Student: The site centres on a phenylalanine in one of the target's helices, with strands and an arginine-bearing loop close by. The target is the protein component of ribonuclease P from the Patescibacteria group, or possibly one domain of it.

Its sequence is: MLPRVNRLNKQKDFEAVFSRGKLKQDSFLLVRGLPNTYEFSRFGFIVSTRVSKKAVARNRLRRQMSEIIRINLKRIKKGFDIVLAARAKLVGVSYKEMEDVLLGLLKNMNIYV

The starting design, an 87-residue minibinder, is: HNPLIAVEFLYYTLKTFKNLDKVPVEEAKFLLEDIKDALKEIEKGKGKLEEINRKEGAIVYTAELLEKWAKAFEKDKKILEKLLASQ

Backbone model:
């Protein structure tokens, strides 16, 4: 589970990332990143009903993305609020493929080393 | 997780496109479907605003806000439909 300090929780913080964060995307994911003032990065995960109508499936996908972040946390730059949003094409990809896509987008944002 | 947060994310994401009418065809197709689903979630959310806001612990969403999002989505929907029809 992602540490509590690394979780983006408040709707106000989500809105700040939505409105001012830099966007990178491909056919699987959208990622927005916004510098924060902390010595750690915070992550939020969005899976819409467009991705799956089943709440259990959406929660599983959010958990998978969160786990990928947790495992790779030391390779992610500190000081960013980051929101990751799944697109429908992400359904049905393997865990390894999801990891490659997710980390690839973070690398393109210059926040993954 | 409330479905309106994903709607809000899409609203701001579409505002970052300077030339929505010139996005690649595959992206236009995905965005159009995302918009259609967001409009459905807005209509559902209008009937559940009190419940959604109670779970958020504050009044975050209003009918006026959802109407603002819906208007923007309808405008962008027409732009994308025109783009796809010209292919």
């Amino acid at each position: 589970m992602l540490p509590r300090v690394n979780r983006l929780n408040k709707q106000k913080d989500f809105e700040a990332v939505f409105s001012r964060g830099k966007l990178k995307q491909d056919s699987f994911l959208l990622v927005r990143g916004l510098p924060n003032t902390y010595e750690f990065s915070r992550f939020g995960f969005i899976v819409s009903t467009r991705v799956s109508k089943k709440a259990v499936a959406r929660n599983r996908l959010r958990r998978q993305m969160s786990e990928i972040i947790r495992i790779n946390l030391k390779r992610i730059k500190k000081g960013f609020d980051i929101v990751l949003a799944a697109r429908a094409k992400l359904v049905g990809v393997s865990y390894k493929e999801m990891e490659d896509v997710l980390l690839g987008l973070l690398k393109n944002m210059n926040i993954y080393v | 997780h409330n479905p309106l947060i994903a709607v809000e994310f899409l609203y701001y994401t579409l505002k970052t496109f300077k030339n929505l009418d010139k996005v690649p065809v595959e992206e236009a197709k995905f965005l159009l479907e995302d918009i259609k689903d967001a409009l459905k979630e807005i209509e559902k959310g209008k009937g559940k605003l009190e419940e959604i806001n109670r779970k958020e612990g504050a009044i975050v969403y209003t009918a006026e806000l959802l109407e603002k999002w819906a208007k923007a989505f309808e405008k962008d929907k027409k732009i994308l439909e025109k783009l796809l029809a010209s292919q």

How do they meet?

Tutor: Nothing here has been measured; all structures and binding effects are computed predictions. That phenylalanine is the target's Phe18, and the binder's first helix rests Ile5, Glu8, Phe9 and Tyr12 against it. The binder's second helix faces the target's Thr49, Arg50 and Arg87. Each step is compared with the baseline, the best design so far.

Student: What happens with the binder's Phe9 to Trp and Asp37 to Asn?

Tutor: The variant is predicted to bind more weakly. Phe9 sits in a pocket formed by the target's Phe18, Leu30, Arg32, Ile46, Val83 and Ala85, while Asp37, in the second helix, lies against its Arg50. The variant has no reliable placement, so new contacts are unknown. Tryptophan may crowd the pocket, and asparagine gives up a useful charge; either could be responsible.

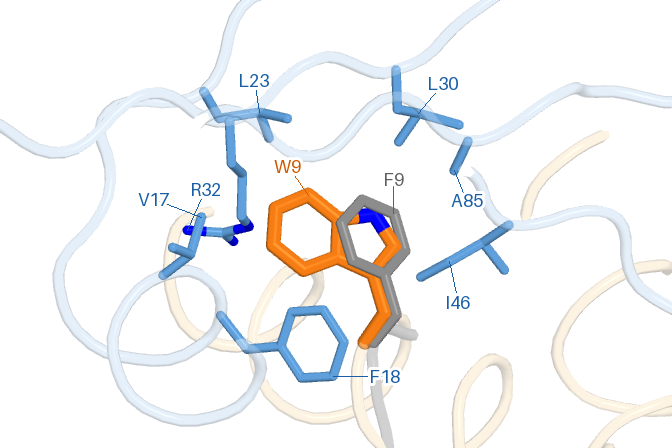
Phe9 to Trp, laid onto the earlier pose near the target's Phe18, Leu30 and Ile46, with the old side chain gray, the new one orange and target residues blue. Here and below, any dashes link polar atoms that lie close in one sampled model; the text goes by what most predictions agree on, which may be fewer bonds.

Student: And Glu27 to Asp, in the second helix?

Tutor: That makes a poorer predicted binder. Glu27 only grazes the target's Gln25 and Arg87, and the variant's position is uncertain. Aspartate keeps the charge but has less reach and suits helices less well, which might matter here.

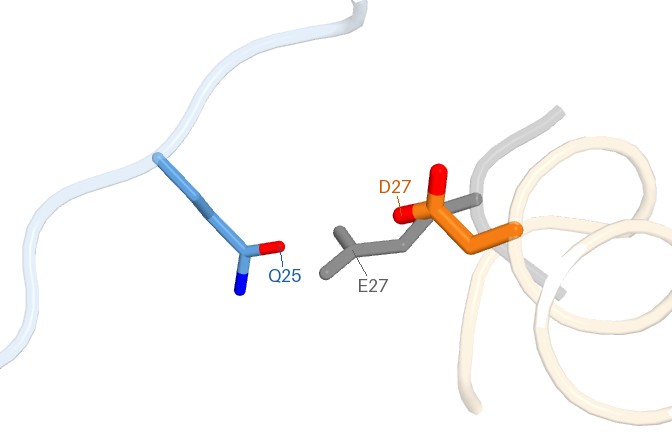
Glu27 to Asp, with the target's Gln25.

Student: What about Ile5 to Leu with Leu31 to Phe?

Tutor: This design is predicted to bind much more tightly and becomes the baseline. Leu5, like the isoleucine, rests on the target's Phe14 and Phe18. In the second helix, Leu31 brushes the target's Arg87, whereas Phe31 makes no lasting target contact. Elsewhere, the binder's Thr16 gains a hydrogen bond to Arg32, and its Asp37 settles against Thr49. Leucine may fit the aromatic patch better, or Phe31 may steady the binder's fold; their effects cannot be separated.

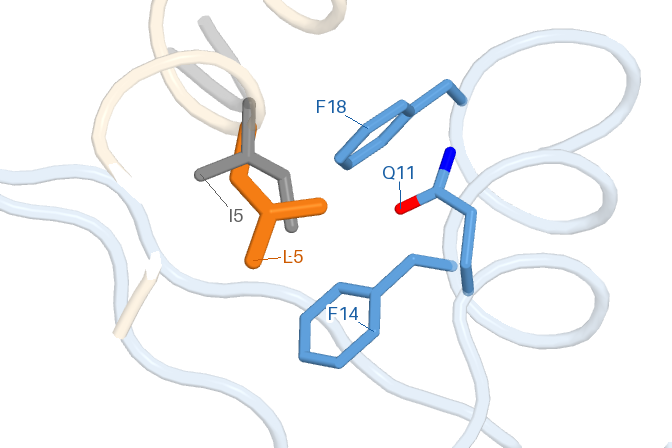
Ile5 to Leu, with the target's Gln11, Phe14 and Phe18.

Student: Suppose Phe17 to Leu comes with Asp34 to Met.

Tutor: Predicted binding is weaker. The binder's loop residue 17 loses its faint touch on the target's Gln25. Met34, in the second helix, leans on the target's Arg50, which the aspartate only skims, and the binder's Tyr61 gains contact with Gln11. However, the binder's Asp37 loses its hydrogen bonds to Thr49 and the Arg50 backbone, which plausibly outweighs the added packing.

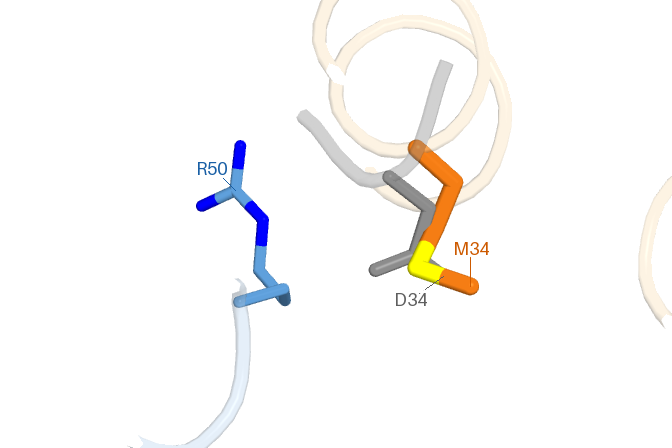
Asp34 to Met, with the target's Arg50.

Student: How does Glu27 to Asp fare on this baseline?

Tutor: It is a much poorer predicted binder. Glu27 now forms a salt bridge with the target's Arg87, and Asp27 does too. Yet the binder's Tyr12 stops packing on Glu15, and its Asp37 lets go of Thr49. Perhaps the shorter side chain keeps its bridge only by pulling the binder out of position.

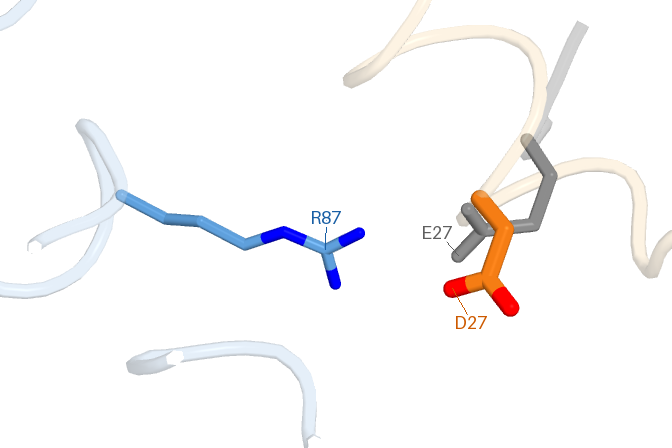
Glu27 to Asp, with the target's Arg87.

Student: What of Leu5 to Ile together with Thr13 to Ala?

Tutor: The pair is predicted to bind far more weakly, and no dependable pose emerges. In the baseline's first helix, Leu5 covers the target's Phe14 and Phe18, while Thr13 lightly touches its Leu23, Leu30 and Arg32. The result fits a preference for leucine over a side chain that branches next to the backbone, but trimming Thr13 could also explain it.

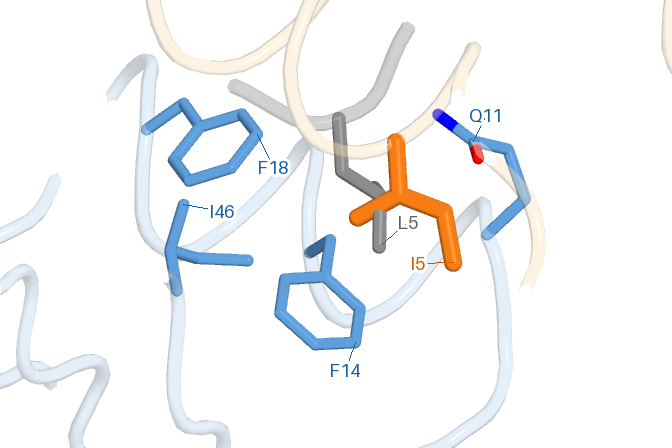
Leu5 to Ile, with the target's Gln11, Phe14, Phe18 and Ile46.

Student: Then Glu8 to Gln and Ala58 to Gly?

Tutor: Together they give a better predicted binder, the new baseline. Glu8 hydrogen-bonds to the target's Gln11 and lies on Phe18, but sits near the like charge of its Glu15. Gln8 keeps both contacts without the repulsion. That is the likelier explanation, since the binder's loop residue 58 has no consistent target contact either way, though glycine could help the loop turn.

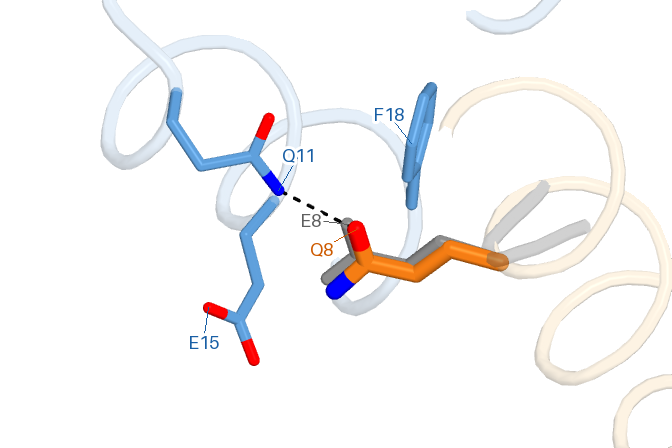
Glu8 to Gln, with the target's Gln11, Glu15 and Phe18.

Student: How about Leu5 to Met plus Phe9 to Tyr?

Tutor: Much weaker binding is predicted. Leu5 by now also reaches the target's Ile46; Met5 keeps only Phe14 and Phe18. Tyr9 has the same neighbours as Phe9 but brings a hydroxyl into a largely nonpolar pocket. Either mutation could be costly.

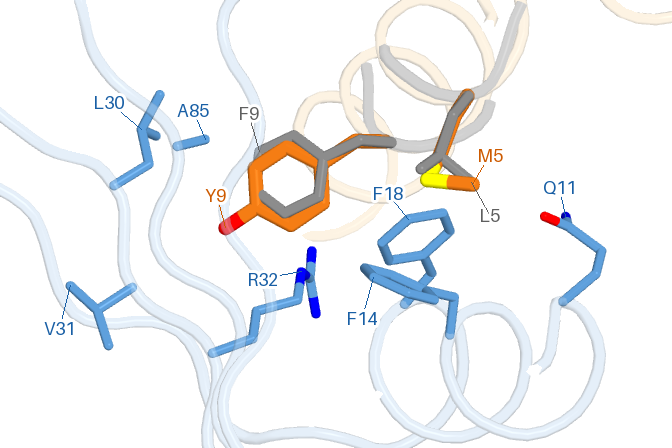
Phe9 to Tyr and Leu5 to Met, with target residues including Phe14, Phe18, Leu30 and Ala85.

Student: What does Tyr61 to Phe do, in a loop of the binder?

Tutor: The design is predicted to bind far more weakly. Phe61 sits against the target's Gln11, which the tyrosine hardly reaches, and the binder's Phe30 and Asp34 engage Arg50. But its Leu5 leaves Ile46, its Tyr12 loses a backbone hydrogen bond with Arg32, and its Asp37 loses the bond to Thr49. The hydroxyl may help keep the binder in shape, though the contacts do not show how.

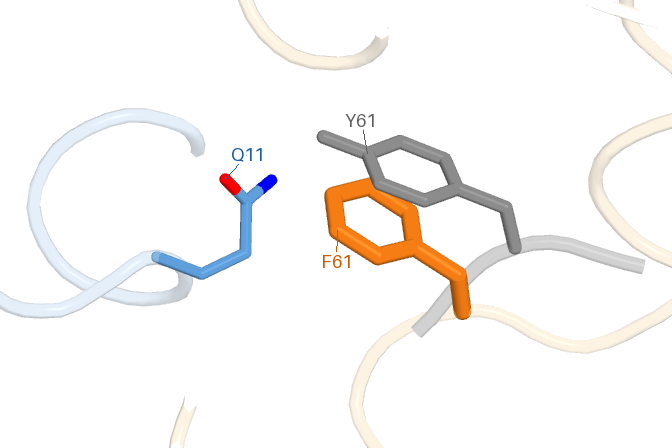
Tyr61 to Phe, with the target's Gln11.

Student: And Asp34 to Gly with Glu41 to Arg, both in the second helix?

Tutor: That is a far poorer predicted binder. Residue 34 skims the target's Arg50 before and after. Glu41 packs and hydrogen-bonds with the target's Thr49, whereas Arg41 does neither and brings positive charge near its Arg58. The binder's Phe30 picks up Leu30, but its Asp37 loses the Arg50 backbone bond and a salt bridge to Lys53. Repulsion is a likely cause, and glycine may also loosen the helix.

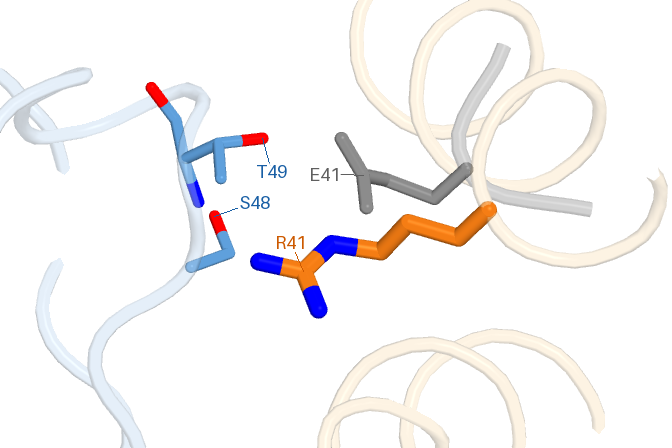
Glu41 to Arg, with the target's Ser48 and Thr49.

Student: What follows from Phe30 to Glu, in the same helix?

Tutor: It is predicted to bind more tightly and takes over as the baseline. The phenylalanine lies against the target's Arg87 and Lys89. Glu30 instead forms a salt bridge with the target's Arg50, and the binder's Asp34 gains one there too. This basic surface seems to suit an acid better than an aromatic ring.

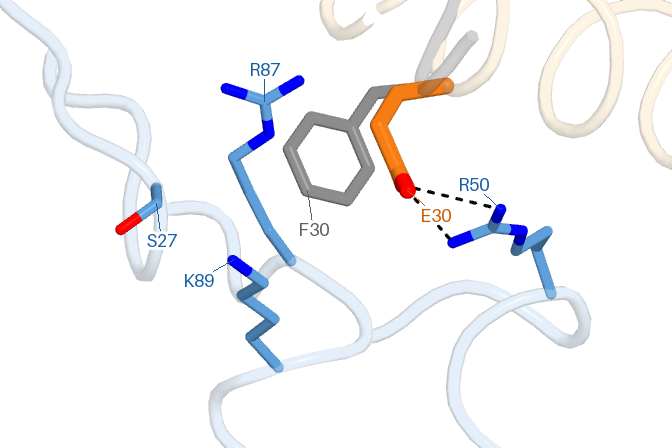
Phe30 to Glu, with the target's Arg50, Arg87 and Lys89.

Student: What about His1 to Glu and Glu56 to Met?

Tutor: The result is a better predicted binder, so both carry forward. At the binder's N-terminus, His1 rests on Arg62 in a target helix. Glu1 keeps that contact and makes salt bridges with Arg58 and Arg62. Residue 56, in the second helix, just brushes the target's Gln11 in both forms. The bridges offer the clearer explanation, though neither mutation appears alone.

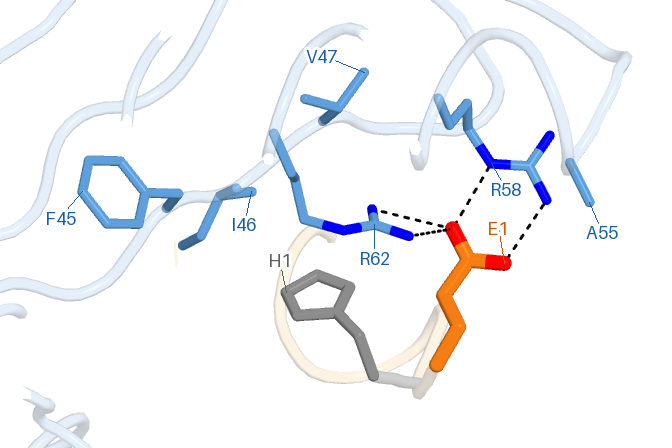
His1 to Glu, with target residues including Ala55, Arg58 and Arg62.

Student: And Glu1 to Asp alongside Glu33 to Arg?

Tutor: Predicted binding is about the same, and the baseline stays. Asp1 retains the bridges to the target's Arg58 and Arg62 but not the packing on Arg62. In the second helix, Arg33 lies against the target's Arg50 as Glu33 does, despite the like charge, and the binder's Pro3 gains contact with Thr49. Both mutations may be tolerated, or their effects may cancel.

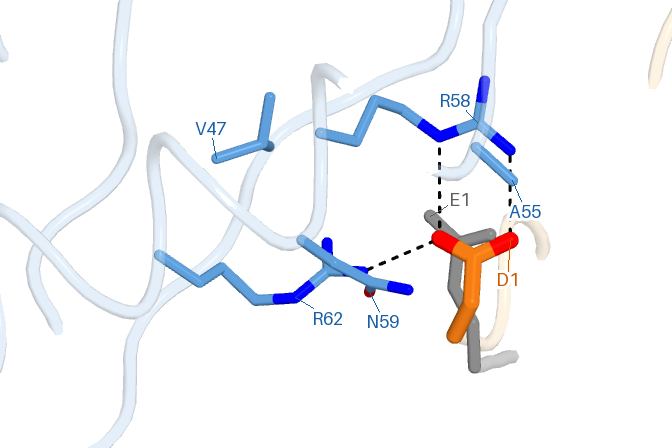
Glu1 to Asp, with target residues including Arg58, Asn59 and Arg62.

Student: What happens with Asp34 to Trp?

Tutor: It is predicted to bind about as tightly, so Asp34 remains. Trp34 trades the salt bridge with the target's Arg50 for packing on Leu30, Ser48 and Arg50, plus a hydrogen bond to Ser48. Meanwhile the binder's Glu30 switches from Arg50 to Arg87, and its Leu5 slips off Ile46. Gains and losses appear to balance.

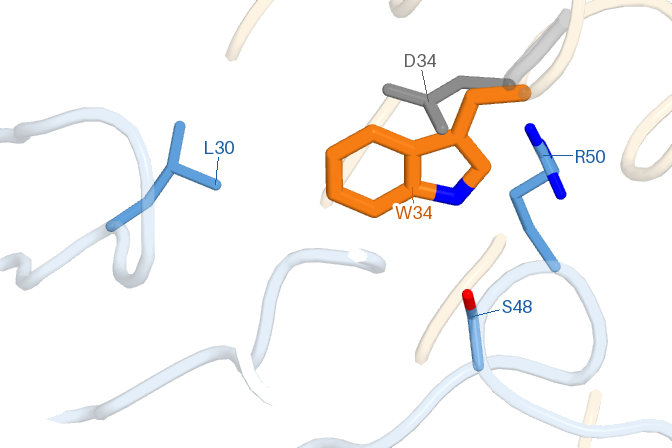
Asp34 to Trp, with the target's Leu30, Ser48 and Arg50.

Student: How does Phe9 to Tyr do by itself?

Tutor: It makes a much poorer predicted binder. The ring touches the same target residues, so lost contacts do not explain it. The added hydroxyl probably lacks room or a hydrogen-bond partner in the pocket. This mutation alone could account for the earlier drop alongside Met5.

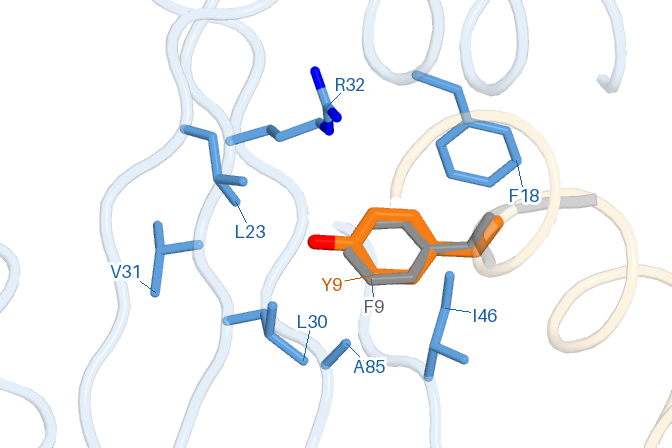
Phe9 to Tyr, with target residues including Phe18, Leu30, Ile46 and Ala85.

Student: And Phe9 to Ala with Asp37 to Ser?

Tutor: The variant is predicted to bind much more weakly and cannot be placed with confidence. Alanine would leave the pocket largely empty. Serine is shorter and uncharged, so it may miss Asp37's hydrogen bonds to the target's Thr49 and Arg50 backbone. The cost cannot be divided between them.

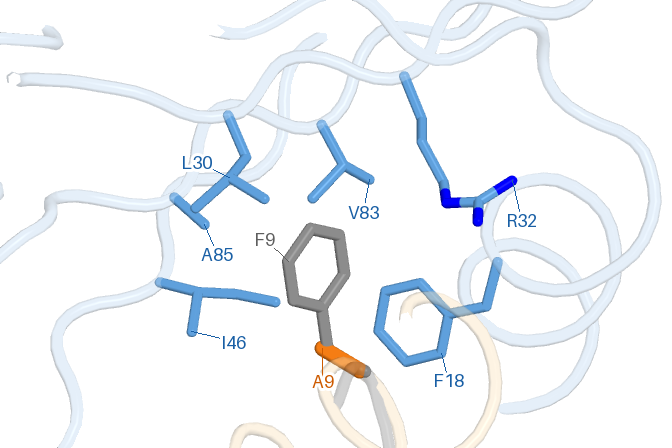
Phe9 to Ala, laid onto the earlier pose, with the target's Phe18, Leu30, Arg32, Ile46, Val83 and Ala85.

Student: Which design comes out best overall?

Tutor: The one combining His1 to Glu, Ile5 to Leu, Glu8 to Gln, Phe30 to Glu, Leu31 to Phe, Glu56 to Met and Ala58 to Gly. It is predicted to bind far more tightly than the start, with a confidently modelled interface.

Its sequence is: ENPLLAVQFLYYTLKTFKNLDKVPVEEAKEFLEDIKDALKEIEKGKGKLEEINRKMGGIVYTAELLEKWAKAFEKDKKILEKLLASQ

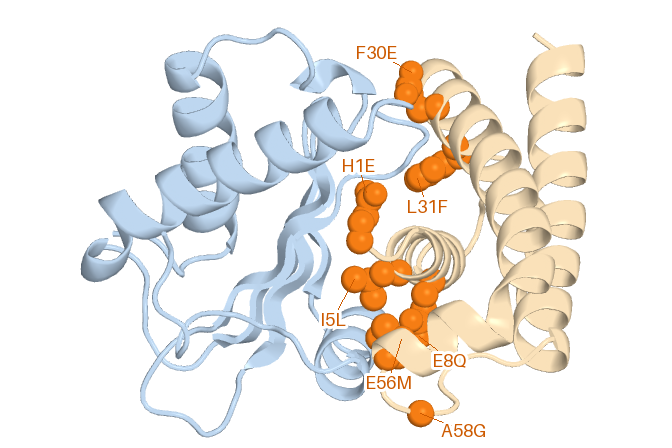
The final complex, with the target pale blue, the binder pale orange and side chains that differ from the start as orange spheres.

Student: So what does this target want from a binder?

Tutor: The predictions favor a nonpolar centre flanked by acids. The binder's Phe9 fills the pocket beside the target's Phe18, Leu5 covers Phe14, Phe18 and Ile46, and Tyr12 lies along Glu15, Phe18 and Ser19. Neutral, polar Gln8 appears to suit the spot near Glu15.

Around that centre, they favor the binder's Glu1 facing Arg58 and Arg62, Glu27 facing Arg87, and Glu30 facing Arg50, with Asp37 and Glu41 hydrogen-bonding to Thr49. Position 34 accepts aspartate or tryptophan.

They argue against tyrosine at binder position 9, shortening Glu27 and removing Tyr61's hydroxyl. Less certainly, because these mutations come paired, they also disfavor resizing Phe9, replacing Leu5 or Asp37, and putting a positive charge at position 41.